Q: The target is the THUMP domain of ribosomal RNA large subunit methyltransferase K/L from Psychromonas ingrahamii, and the binder is an antibody Fv.

Target: QGYKVCLWSRFASRVLLKLSEFKVLDSMDLYLGCSNIPWETHFDVDKTFSIDFSGTNDEIRNTQFGALKIKDAIVDRFRKHFDERPNVQKRDADIRFNGRLWKDKATIYLDL

Starting design: VH: QVQLVQSGAEVKKPGASVKVSCKASGYTFTSVAINWMRQAPGQGLEWMGWINPKRDKPTYADKFQGRVTFTLDTSISTAYMELSRLRSDDTAVYYCARPSDTILVLAYWGQGTLVTVSS VL: DVVMTQSPLSLPVTLGQPASISCRSSQSLSKYSTFNHLHWYLQKPGQSPQLLIYLVSRRASGVPDRFSGSGSGTDFTLKISRVEAEDVGVYYCMQDFRKPYTFGQGTKLEIK

A model of the two together, with the target as the first chain:
Amino acid sequence: QGYKVCLWSRFASRVLLKLSEFKVLDSMDLYLGCSNIPWETHFDVDKTFSIDFSGTNDEIRNTQFGALKIKDAIVDRFRKHFDERPNVQKRDADIRFNGRLWKDKATIYLDL
Amino acid sequence: QVQLVQSGAEVKKPGASVKVSCKASGYTFTSVAINWMRQAPGQGLEWMGWINPKRDKPTYADKFQGRVTFTLDTSISTAYMELSRLRSDDTAVYYCARPSDTILVLAYWGQGTLVTVSS
Amino acid sequence: DVVMTQSPLSLPVTLGQPASISCRSSQSLSKYSTFNHLHWYLQKPGQSPQLLIYLVSRRASGVPDRFSGSGSGTDFTLKISRVEAEDVGVYYCMQDFRKPYTFGQGTKLEIK
């Protein structure tokens, strides 16, 4: 599958493709919102992935905890839909995802 | 709307085989595994295994290994379960099911197929 | 295999009264403090099982709020605050954390 690569100029620092956004009050909301994303259309199980997460709210007070919930949703979707398990790789992952929590709304991006 | 429609009831003799179909509609057939369960009369539910539609790869519960075969026909969005060397204790209602996309839990079930094994 | 043990197996209840069903798993149904993969199904007479509660405490779509689930570790409970005639059937707890997926023996709820 070919994603359109956007190389606008050397001044662009980052290209993010929005995959989904949804309301998040607690960690279950984050997990379930993420489990609905069709991750398997963005990478095959033999690829490694990583999650960066920013933002907090009253219930999700730790960005590492947020990242863990997104990772769990990805892994559980592959497990339950395809009997497969993709691997997390914190450095030099094949595919990078970004999650941001602001005013009880999470937005999930593919980091190009 | 997601639907799983199974083939009709069957009566078989011991030693025969049965093949139950599960026709899917309302979603992309290859996007999610089809699970198979059975329920003997008056008894509980038992998971038999599942088949990965992307790889056409089945996984069977140990109890059924060697007697059951799961297959797919993607051209007609249909999953099949074949159970061989039938015994009277294979009399059961057989179900296909798939997880919901939004919660990843078995939420869509076929109507069930009664297989009766009697001499 | 993870053994799921329900109690009671037979539950006669007077209309309008509460009901409670216990489910115990032989192993933990979570990893790294992630949500417990414990679900409840209702099989009404002559019907396929229908999902009632997922991930311990979340109600499936269309399930009335008189149904609630709770639990942690290996002990889980389904409660019905006021039993109605339509609640008759067999209740199963189910785990999909480890293969093979396993169900409890079932609890038959009847109106007395």
């Amino acid at each position: 599958q070919g994603y359109k690569v956007c190389l606008w100029s050397r001044f662009a620092s980052r290209v993010l493709l929005k995959l989904s956004e949804f309301k998040v009050l607690d960690s279950m909301d984050l997990y379930l919102g993420c489990s609905n994303i069709p991750w398997e259309t963005h990478f095959d199980v033999d690829k490694t992935f990583s999650i960066d997460f920013s933002g907090t709210n009253d219930e999700i007070r730790n960005t590492q905890f947020g990242a863990l919930k997104i990772k769990d949703a990805i892994v559980d979707r592959f497990r339950k839909h395809f009997d497969e398990r993709p691997n997390v790789q914190k450095r030099d992952a094949d595919i990078r995802f970004n999650g941001r929590l602001w005013k009880d709304k999470a937005t999930i991006y593919l980091d190009l | 709307q997601v639907q799983l429609v199974q083939s009709g009831a069957e009566v078989k003799k011991p030693g025969a085989s049965v093949k139950v179909s599960c026709k899917a509609s309302g979603y992309t057939f290859t996007s999610v595994a089809i699970n198979w369960m059975r329920q003997a009369p008056g008894q509980g539910l038992e998971w038999m295994g599942w088949i990965n539609p992307k790889r056409d790869k089945p996984t069977y519960a140990d109890k059924f290994q060697g007697r059951v075969t799961f297959t797919l026909d993607t051209s007609i969005s249909t999953a099949y379960m074949e159970l061989s060397r039938l015994r009277s204790d294979d009399t059961a209602v057989y179900y296909c099911a798939r997880p919901s996309d939004t919660i990843l839990v078995l939420a869509y079930w076929g109507q069930g197929t009664l297989v009766t094994v009697s001499s | 295999d993870v053994v799921m043990t329900q109690s009671p197996l037979s539950l006669p209840v007077t209309l309008g009264q509460p009901a409670s069903i216990s489910c115990r798993s032989s192993q933990s149904l979570s990893k790294y403090s992630t949500f417990n993969h414990l679900h409840w199904y209702l099989q009404k007479p002559g019907q396929s099982p229908q999902l009632l509660i997922y991930l311990v405490s979340r109600r499936a779509s269309g399930v009335p709020d008189r149904f609630s689930g709770s639990g942690s570790g290996t002990d889980f409970t389904l409660k019905i605050s006021r039993v109605e005639a339509e609640d008759v059937g067999v209740y199963y707890c189910m785990q999909d954390f480890r293969k093979p997926y396993t169900f409890g023996q079932g609890t038959k709820l009847e109106i007395k």

How does this design sit on the target?

A: All structures and outcomes here are computed from a predicted interface, not measured. Numbering is sequential along each chain; binder residues carry VH or VL, and unmarked residues belong to the target.

The Fv covers two helices and an adjoining loop. VL Phe35, VL Tyr54 and VL Leu55 lie over Met28, Tyr31 and Leu32. VH Leu104, in CDR-H3, sits between Ser35 and the helix bearing Asp76, Lys80 and His81. CDR-H2 meets the stretch from Lys80 to Glu84.

Q: Suppose phenylalanine is introduced in place of VH Ser31, and glutamine in place of VH Val105. What happens to binding?

A: Probably little change at all, so the starting design remains the baseline. In CDR-H1, serine only grazes His81 and Phe82, and phenylalanine merely brushes His81. Valine and glutamine alike hardly reach Lys80. Both positions seem too peripheral for these mutations to matter.

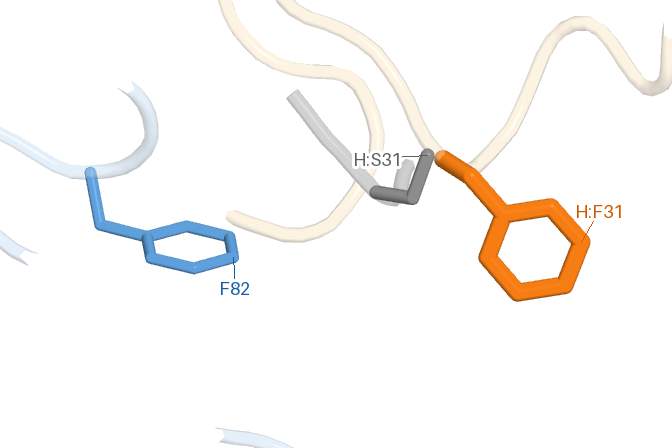
Phenylalanine (orange) in place of VH Ser31 (gray), with the target's Phe82 (blue). Here and below, any dashes link polar atoms that lie close in one sampled model; the description keeps to bonds found in a majority of the models.

Q: Which direction does binding move with lysine in place of VH Ser31 and serine in place of VH Ala33?

A: Nowhere; the prediction stays flat, and neither is kept. The lysine finds no lasting partner. VH Ser33 loses alanine's backbone hydrogen bond to His81, while VH Asp101 gains a salt bridge with Arg77, which may compensate.

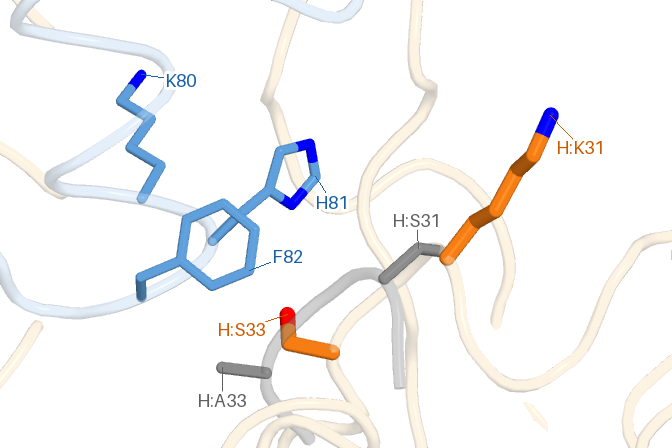
Serine in place of VH Ala33 and lysine in place of VH Ser31, with Lys80, His81 and Phe82.

Q: Does tryptophan in place of VH Leu104, with asparagine in place of VL Lys99, favour binding or disfavour it?

A: Disfavours it in the model, so both are dropped. Leucine fits against Ser35, Asp76, Arg77, Lys80 and His81. Tryptophan hydrogen-bonds to the Ser35 backbone but keeps close packing only with Arg77 and His81. Asparagine reduces the salt bridge with Asp83 to a hydrogen bond. Either poorer fit or lost charge could be responsible.

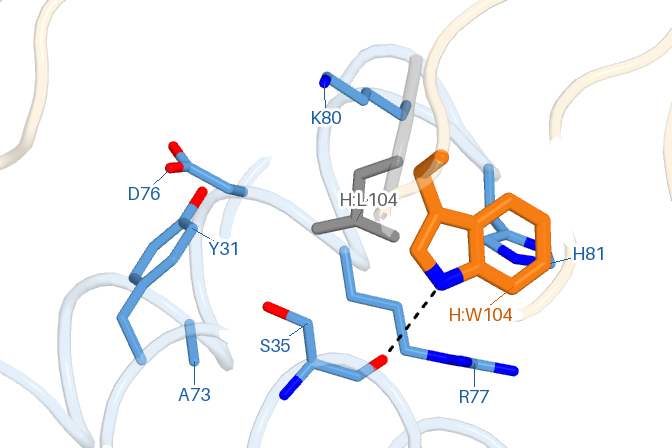
Tryptophan in place of VH Leu104, with Ser35, Asp76, Arg77, Lys80 and His81.

Q: With tyrosine in place of VH Ser31 and lysine in place of VL His37, how well does it bind?

A: Probably better than before, and both mutations enter the baseline. The CDR-L1 histidine hydrogen-bonds to Lys80, whereas the longer, positive lysine forms a salt bridge with Asp76. VL Ser33 also gains a backbone hydrogen bond to Lys69. Since tyrosine only skims His81, the salt bridge is the likelier explanation, though this round cannot separate the mutations.

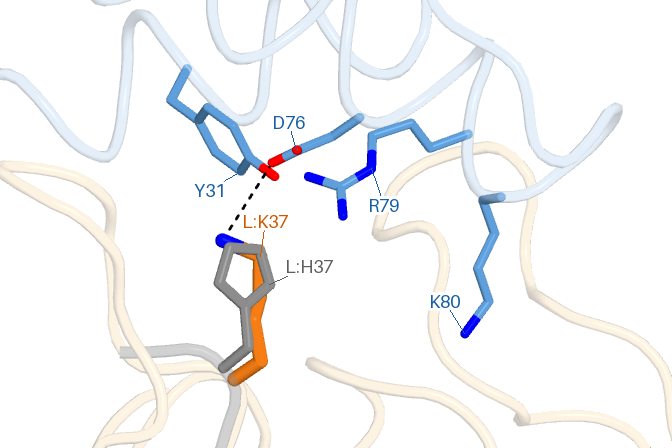
Lysine in place of VL His37, with Tyr31, Asp76, Arg79 and Lys80 of the target.

Q: Suppose leucine goes in place of VH Thr102, and glutamine in place of VL Ser33. What happens?

A: Little change is predicted, and the baseline stands. Leucine rests against Asn36 as threonine does, adding a backbone hydrogen bond to Ser35. Glutamine keeps the backbone bond to Lys69 and reaches Phe65 and Leu68. VH Trp50 meanwhile leaves His81 and Phe82, perhaps cancelling those gains.

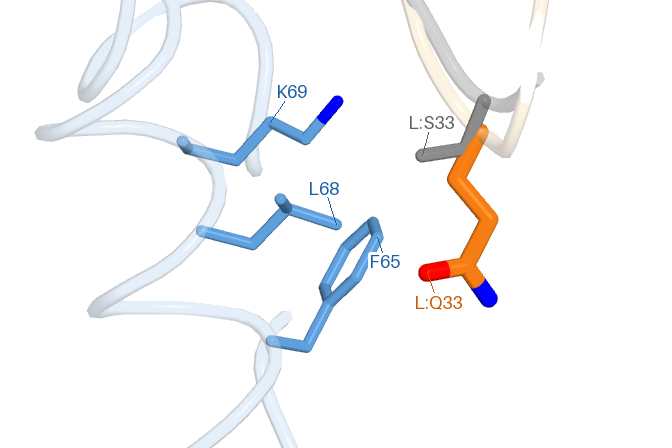
Glutamine in place of VL Ser33, with Phe65, Leu68 and Lys69.

Q: Which way does binding move with threonine in place of VL Ser33 and leucine in place of VL Phe97?

A: Downward, by prediction, so neither is kept. Threonine adds contact with Leu68 and a hydrogen bond to Asp72. Leucine's backbone bonds to Arg79, where phenylalanine has no stable contact. VH Arg55 switches its salt bridge from Glu84 to Asp44. These contacts do not explain the decline.

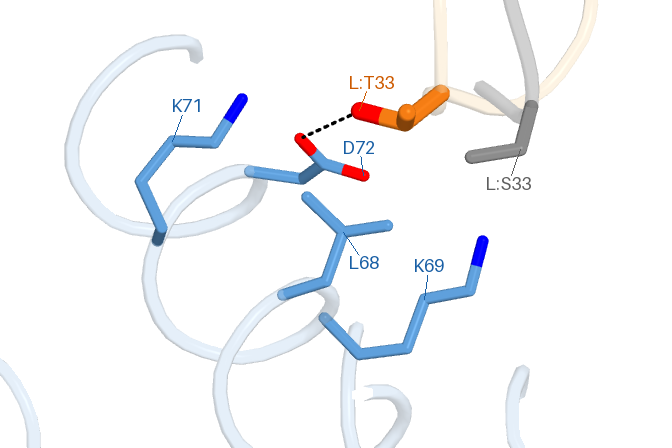
Threonine in place of VL Ser33, with Leu68, Lys69, Lys71 and Asp72.

Q: Does valine in place of VH Ile103, with arginine in place of VL Lys37, favour binding or disfavour it?

A: It strongly disfavours predicted binding, and the baseline holds. Beforehand, isoleucine just brushes Leu32 and lysine pairs with Asp76. The variant cannot be placed reliably on the target, so its contacts are unknown. Arginine's broader tip may not fit where lysine does, but that is conjecture, and valine could contribute.

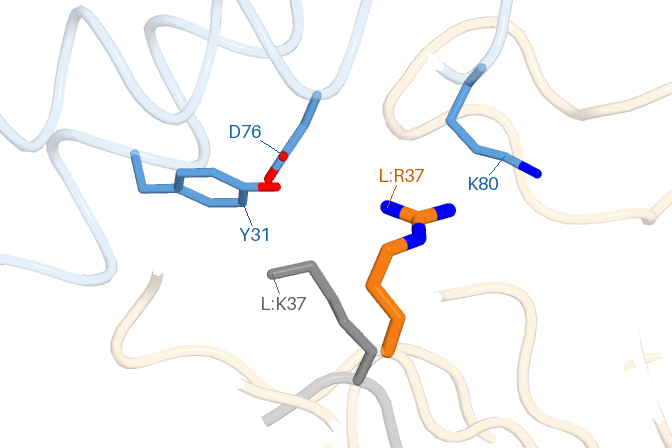
Arginine in place of VL Lys37, with the target's Tyr31, Asp76 and Lys80.

Q: With phenylalanine in place of VL Leu55 and arginine in place of VL Lys99, how well does it bind?

A: Probably far less well, so both are discarded. Phenylalanine keeps leucine's contact with Met28 and adds Tyr31, while arginine preserves the Asp83 salt bridge. Hydrogen bonds rearrange around His81, and VL Ser33 loses its bond to Lys69. The larger side chains may shift the Fv, but the contacts hardly account for so large a drop.

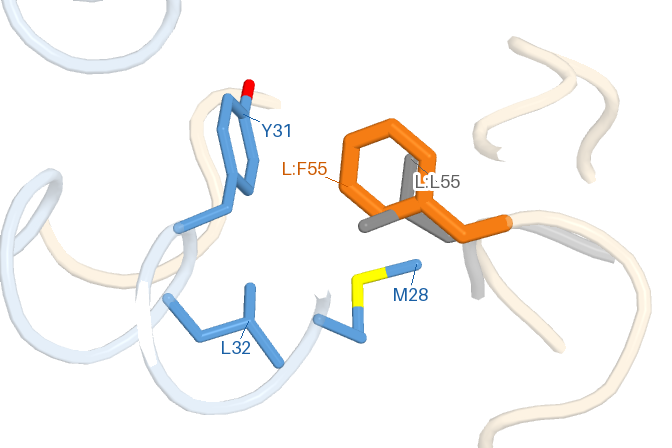
Phenylalanine in place of VL Leu55, with the target's Met28, Tyr31 and Leu32.

Q: Suppose asparagine goes in place of VH Thr102, and serine in place of VL Thr34. What happens to binding?

A: It probably weakens, leaving the baseline unchanged. Asparagine stays against Asn36 and adds a backbone hydrogen bond to Ser35. VL Thr34 lightly touches Lys69 and Asp72; serine brushes only Lys69. VH Trp50 loses contact with His81 and Phe82, but no clear cause emerges.

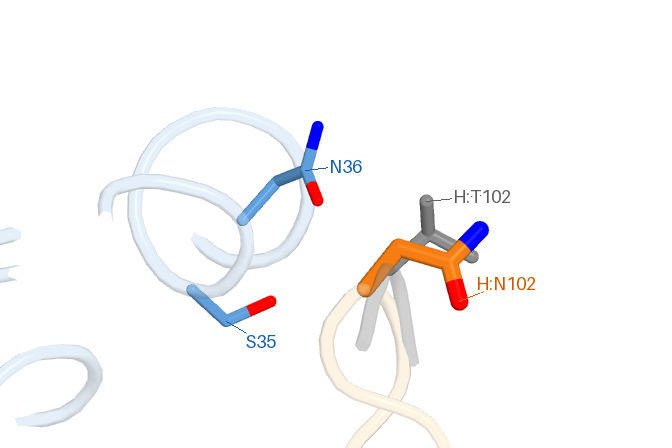
Asparagine in place of VH Thr102, with Ser35 and Asn36.

Q: Which direction does binding move with tyrosine in place of VH Trp50 and methionine in place of VH Arg55?

A: Sharply downward in the prediction; neither carries forward. Tryptophan's broad ring lies along Lys80 through Asp83, whereas tyrosine offers hydrogen bonds to the backbone of Arg79 and Asp83. Methionine retains arginine's contact with Phe82 but, being uncharged, loses the Glu84 salt bridge. CDR-H2 plausibly suffers from giving up surface coverage and charge together.

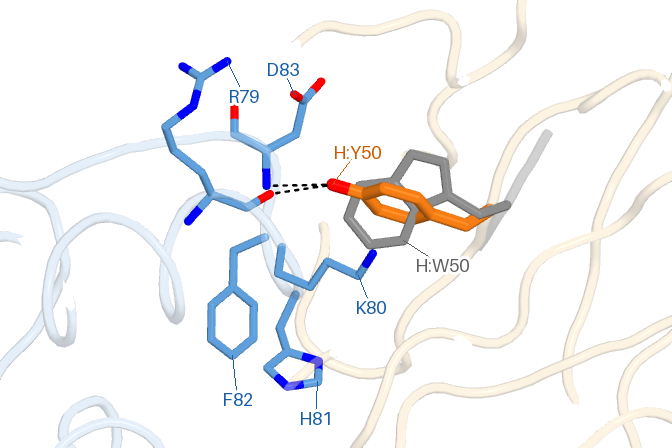
Tyrosine in place of VH Trp50, with Arg79 through Asp83.

Q: Does histidine in place of VH Thr102, with tyrosine in place of VL Asp96, favour binding or disfavour it?

A: Probably disfavours it, though this prediction is uncertain, and the baseline stays. Histidine keeps the Asn36 contact and adds a hydrogen bond there. In CDR-L3, tyrosine trades aspartate's salt bridge with Lys80 for a backbone bond to Arg79. Depriving Lys80 of its acidic partner may outweigh the gains.

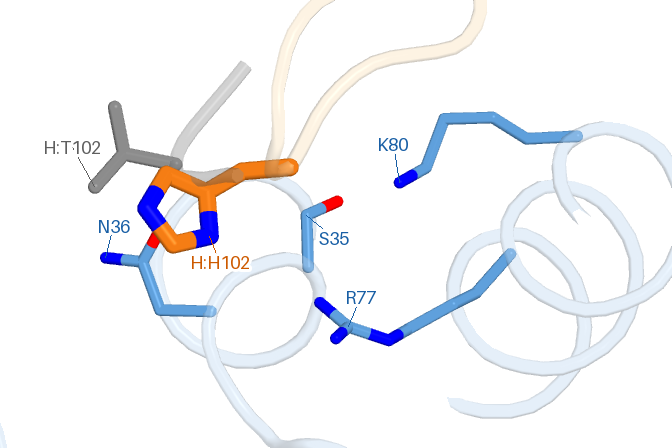
Histidine in place of VH Thr102, with Ser35, Asn36, Arg77 and Lys80.

Q: With leucine in place of VH Ala33 and threonine in place of VL Ser33, how well does it bind?

A: Probably slightly better, and this becomes the baseline. Alanine scarcely reaches Lys80 and His81; leucine nestles against Lys80 through Asp83 and bonds backbone to backbone with His81. It takes over surface from VH Trp50, which may explain why the gain is small. Threonine keeps the Lys69 bond and adds contact with Phe65, so either mutation could contribute.

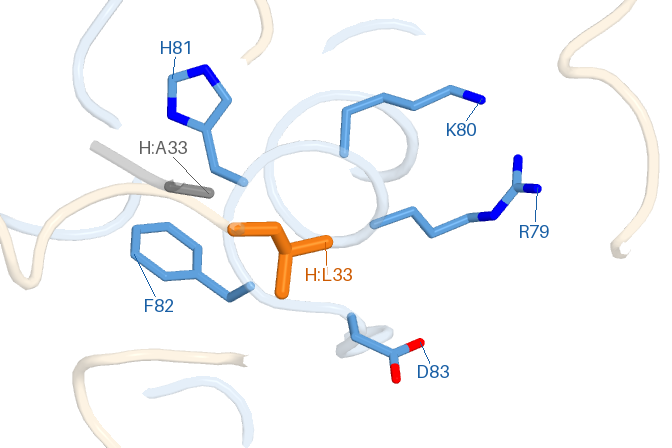
Leucine in place of VH Ala33, with Arg79 through Asp83.

Q: Suppose alanine returns in place of VH Leu33, with tyrosine in place of VH Asp101. What happens?

A: Binding is expected to weaken, so leucine and aspartate stay. Alanine gives up leucine's packing and backbone bond, although VH Trp50 covers much of that surface again. Tyrosine leans on and hydrogen-bonds to Arg77, replacing aspartate's contact with His81. VH Arg55 also loses Glu84. This fits a useful role for leucine without isolating it.

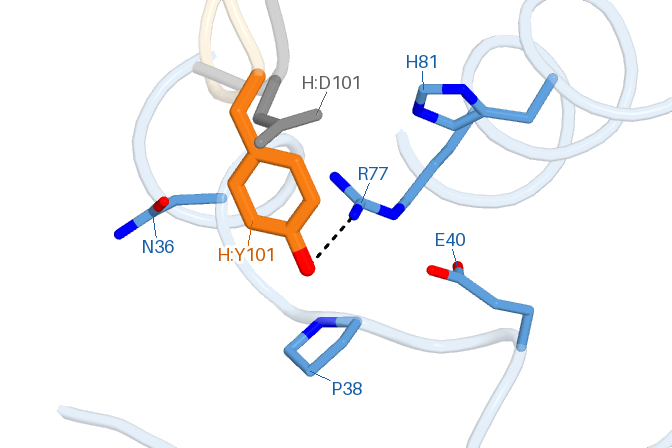
Tyrosine in place of VH Asp101, with Asn36, Glu40, Arg77 and His81.

Q: Which way does binding move with serine in place of VH Tyr31 and asparagine in place of VH Thr102?

A: Upward in the model, and both join the baseline. Serine, like tyrosine, only grazes His81 and Phe82; asparagine, like threonine, rests on Asn36. VH Pro99 gains contact with His81, but little else explains the improvement. The same asparagine appears in an earlier, poorer pair, so the accompanying mutations seem to matter.

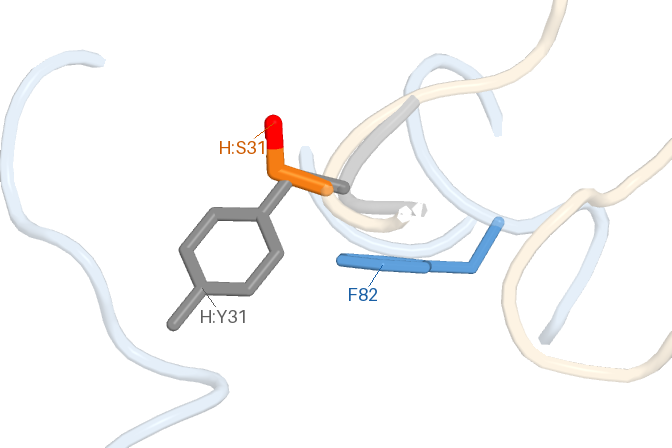
Serine in place of VH Tyr31, with Phe82.

Q: Does glycine in place of VH Pro99, with tryptophan in place of VL Thr33, favour binding or disfavour it?

A: Neither, it seems from the prediction, so the baseline stands. Glycine loses proline's contact with His81. Tryptophan keeps the Lys69 bond, which uses the backbone and survives every side chain tried there. New salt bridges from VH Lys54 and VH Arg55 to Asp44 may offset a lost hydrogen bond between VL Tyr101 and Lys80.

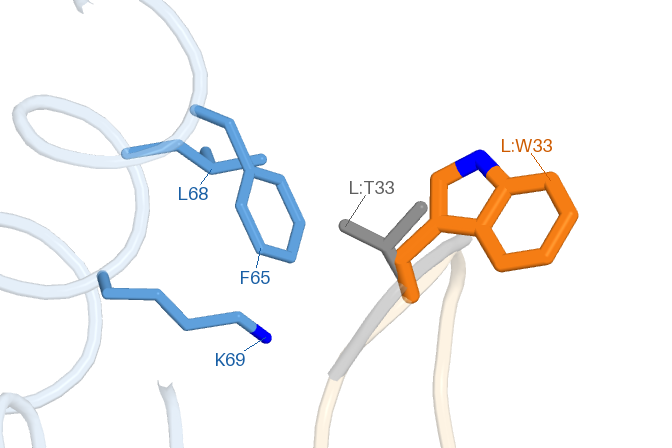
Tryptophan in place of VL Thr33, with Phe65, Leu68 and Lys69.

Q: With histidine in place of VH Ser100 and tryptophan in place of VL Tyr101, how well does it bind?

A: Probably less well than before, and neither is kept. Histidine makes a backbone hydrogen bond to His81, which serine only skims. Tryptophan lies against Lys80 but lacks the hydroxyl through which tyrosine bonds to it. That charged side chain may prefer a polar partner.

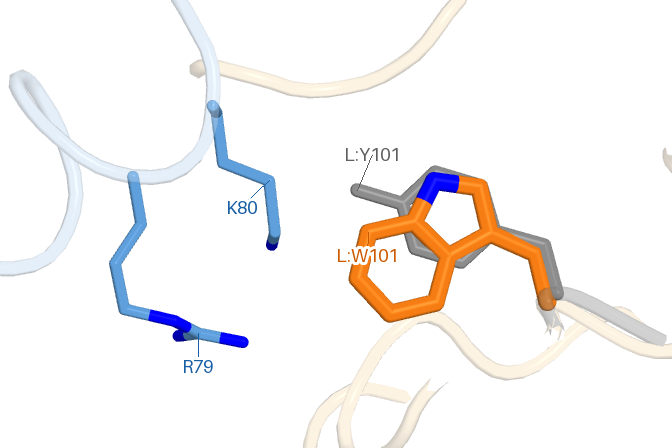
Tryptophan in place of VL Tyr101, with Arg79 and Lys80.

Q: Which design comes out best overall?

A: The baseline from round fourteen, predicted to bind far better than the start. It carries leucine in place of VH Ala33, asparagine in place of VH Thr102, threonine in place of VL Ser33 and lysine in place of VL His37.

Final design: VH: QVQLVQSGAEVKKPGASVKVSCKASGYTFTSVLINWMRQAPGQGLEWMGWINPKRDKPTYADKFQGRVTFTLDTSISTAYMELSRLRSDDTAVYYCARPSDNILVLAYWGQGTLVTVSS VL: DVVMTQSPLSLPVTLGQPASISCRSSQSLSKYTTFNKLHWYLQKPGQSPQLLIYLVSRRASGVPDRFSGSGSGTDFTLKISRVEAEDVGVYYCMQDFRKPYTFGQGTKLEIK

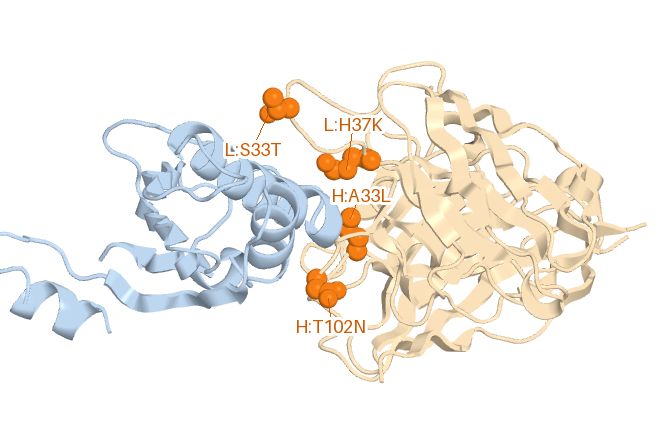
The whole final complex, with the target pale blue, the binder pale orange and side chains that differ from the start as orange spheres.

Q: What does this target want from a binder?

A: The predictions favour matched charges: VL Lys37 with Asp76, VL Asp96 with Lys80, VL Lys99 with Asp83, VH Arg55 with Glu84, and VL Arg58 with Asp26 and Asp29. VL Tyr101 gives Lys80 a further polar partner.

They also favour well-fitted hydrophobic side chains: VH Leu104 between the helices, VH Leu33 along His81 to Asp83, VH Trp50 at Asp83, and VL Phe35 and VL Leu55 over Met28 and Tyr31. VH position 31 and VL position 33 appear more tolerant.

Because the mutations come in pairs, individual preferences remain inferences. Still, the predictions argue against removing those charges, shrinking VH Trp50 or VH Leu33, putting aromatics at VH Leu104 or VL Leu55, and assuming that arginine can stand in for VL Lys37 or VL Lys99.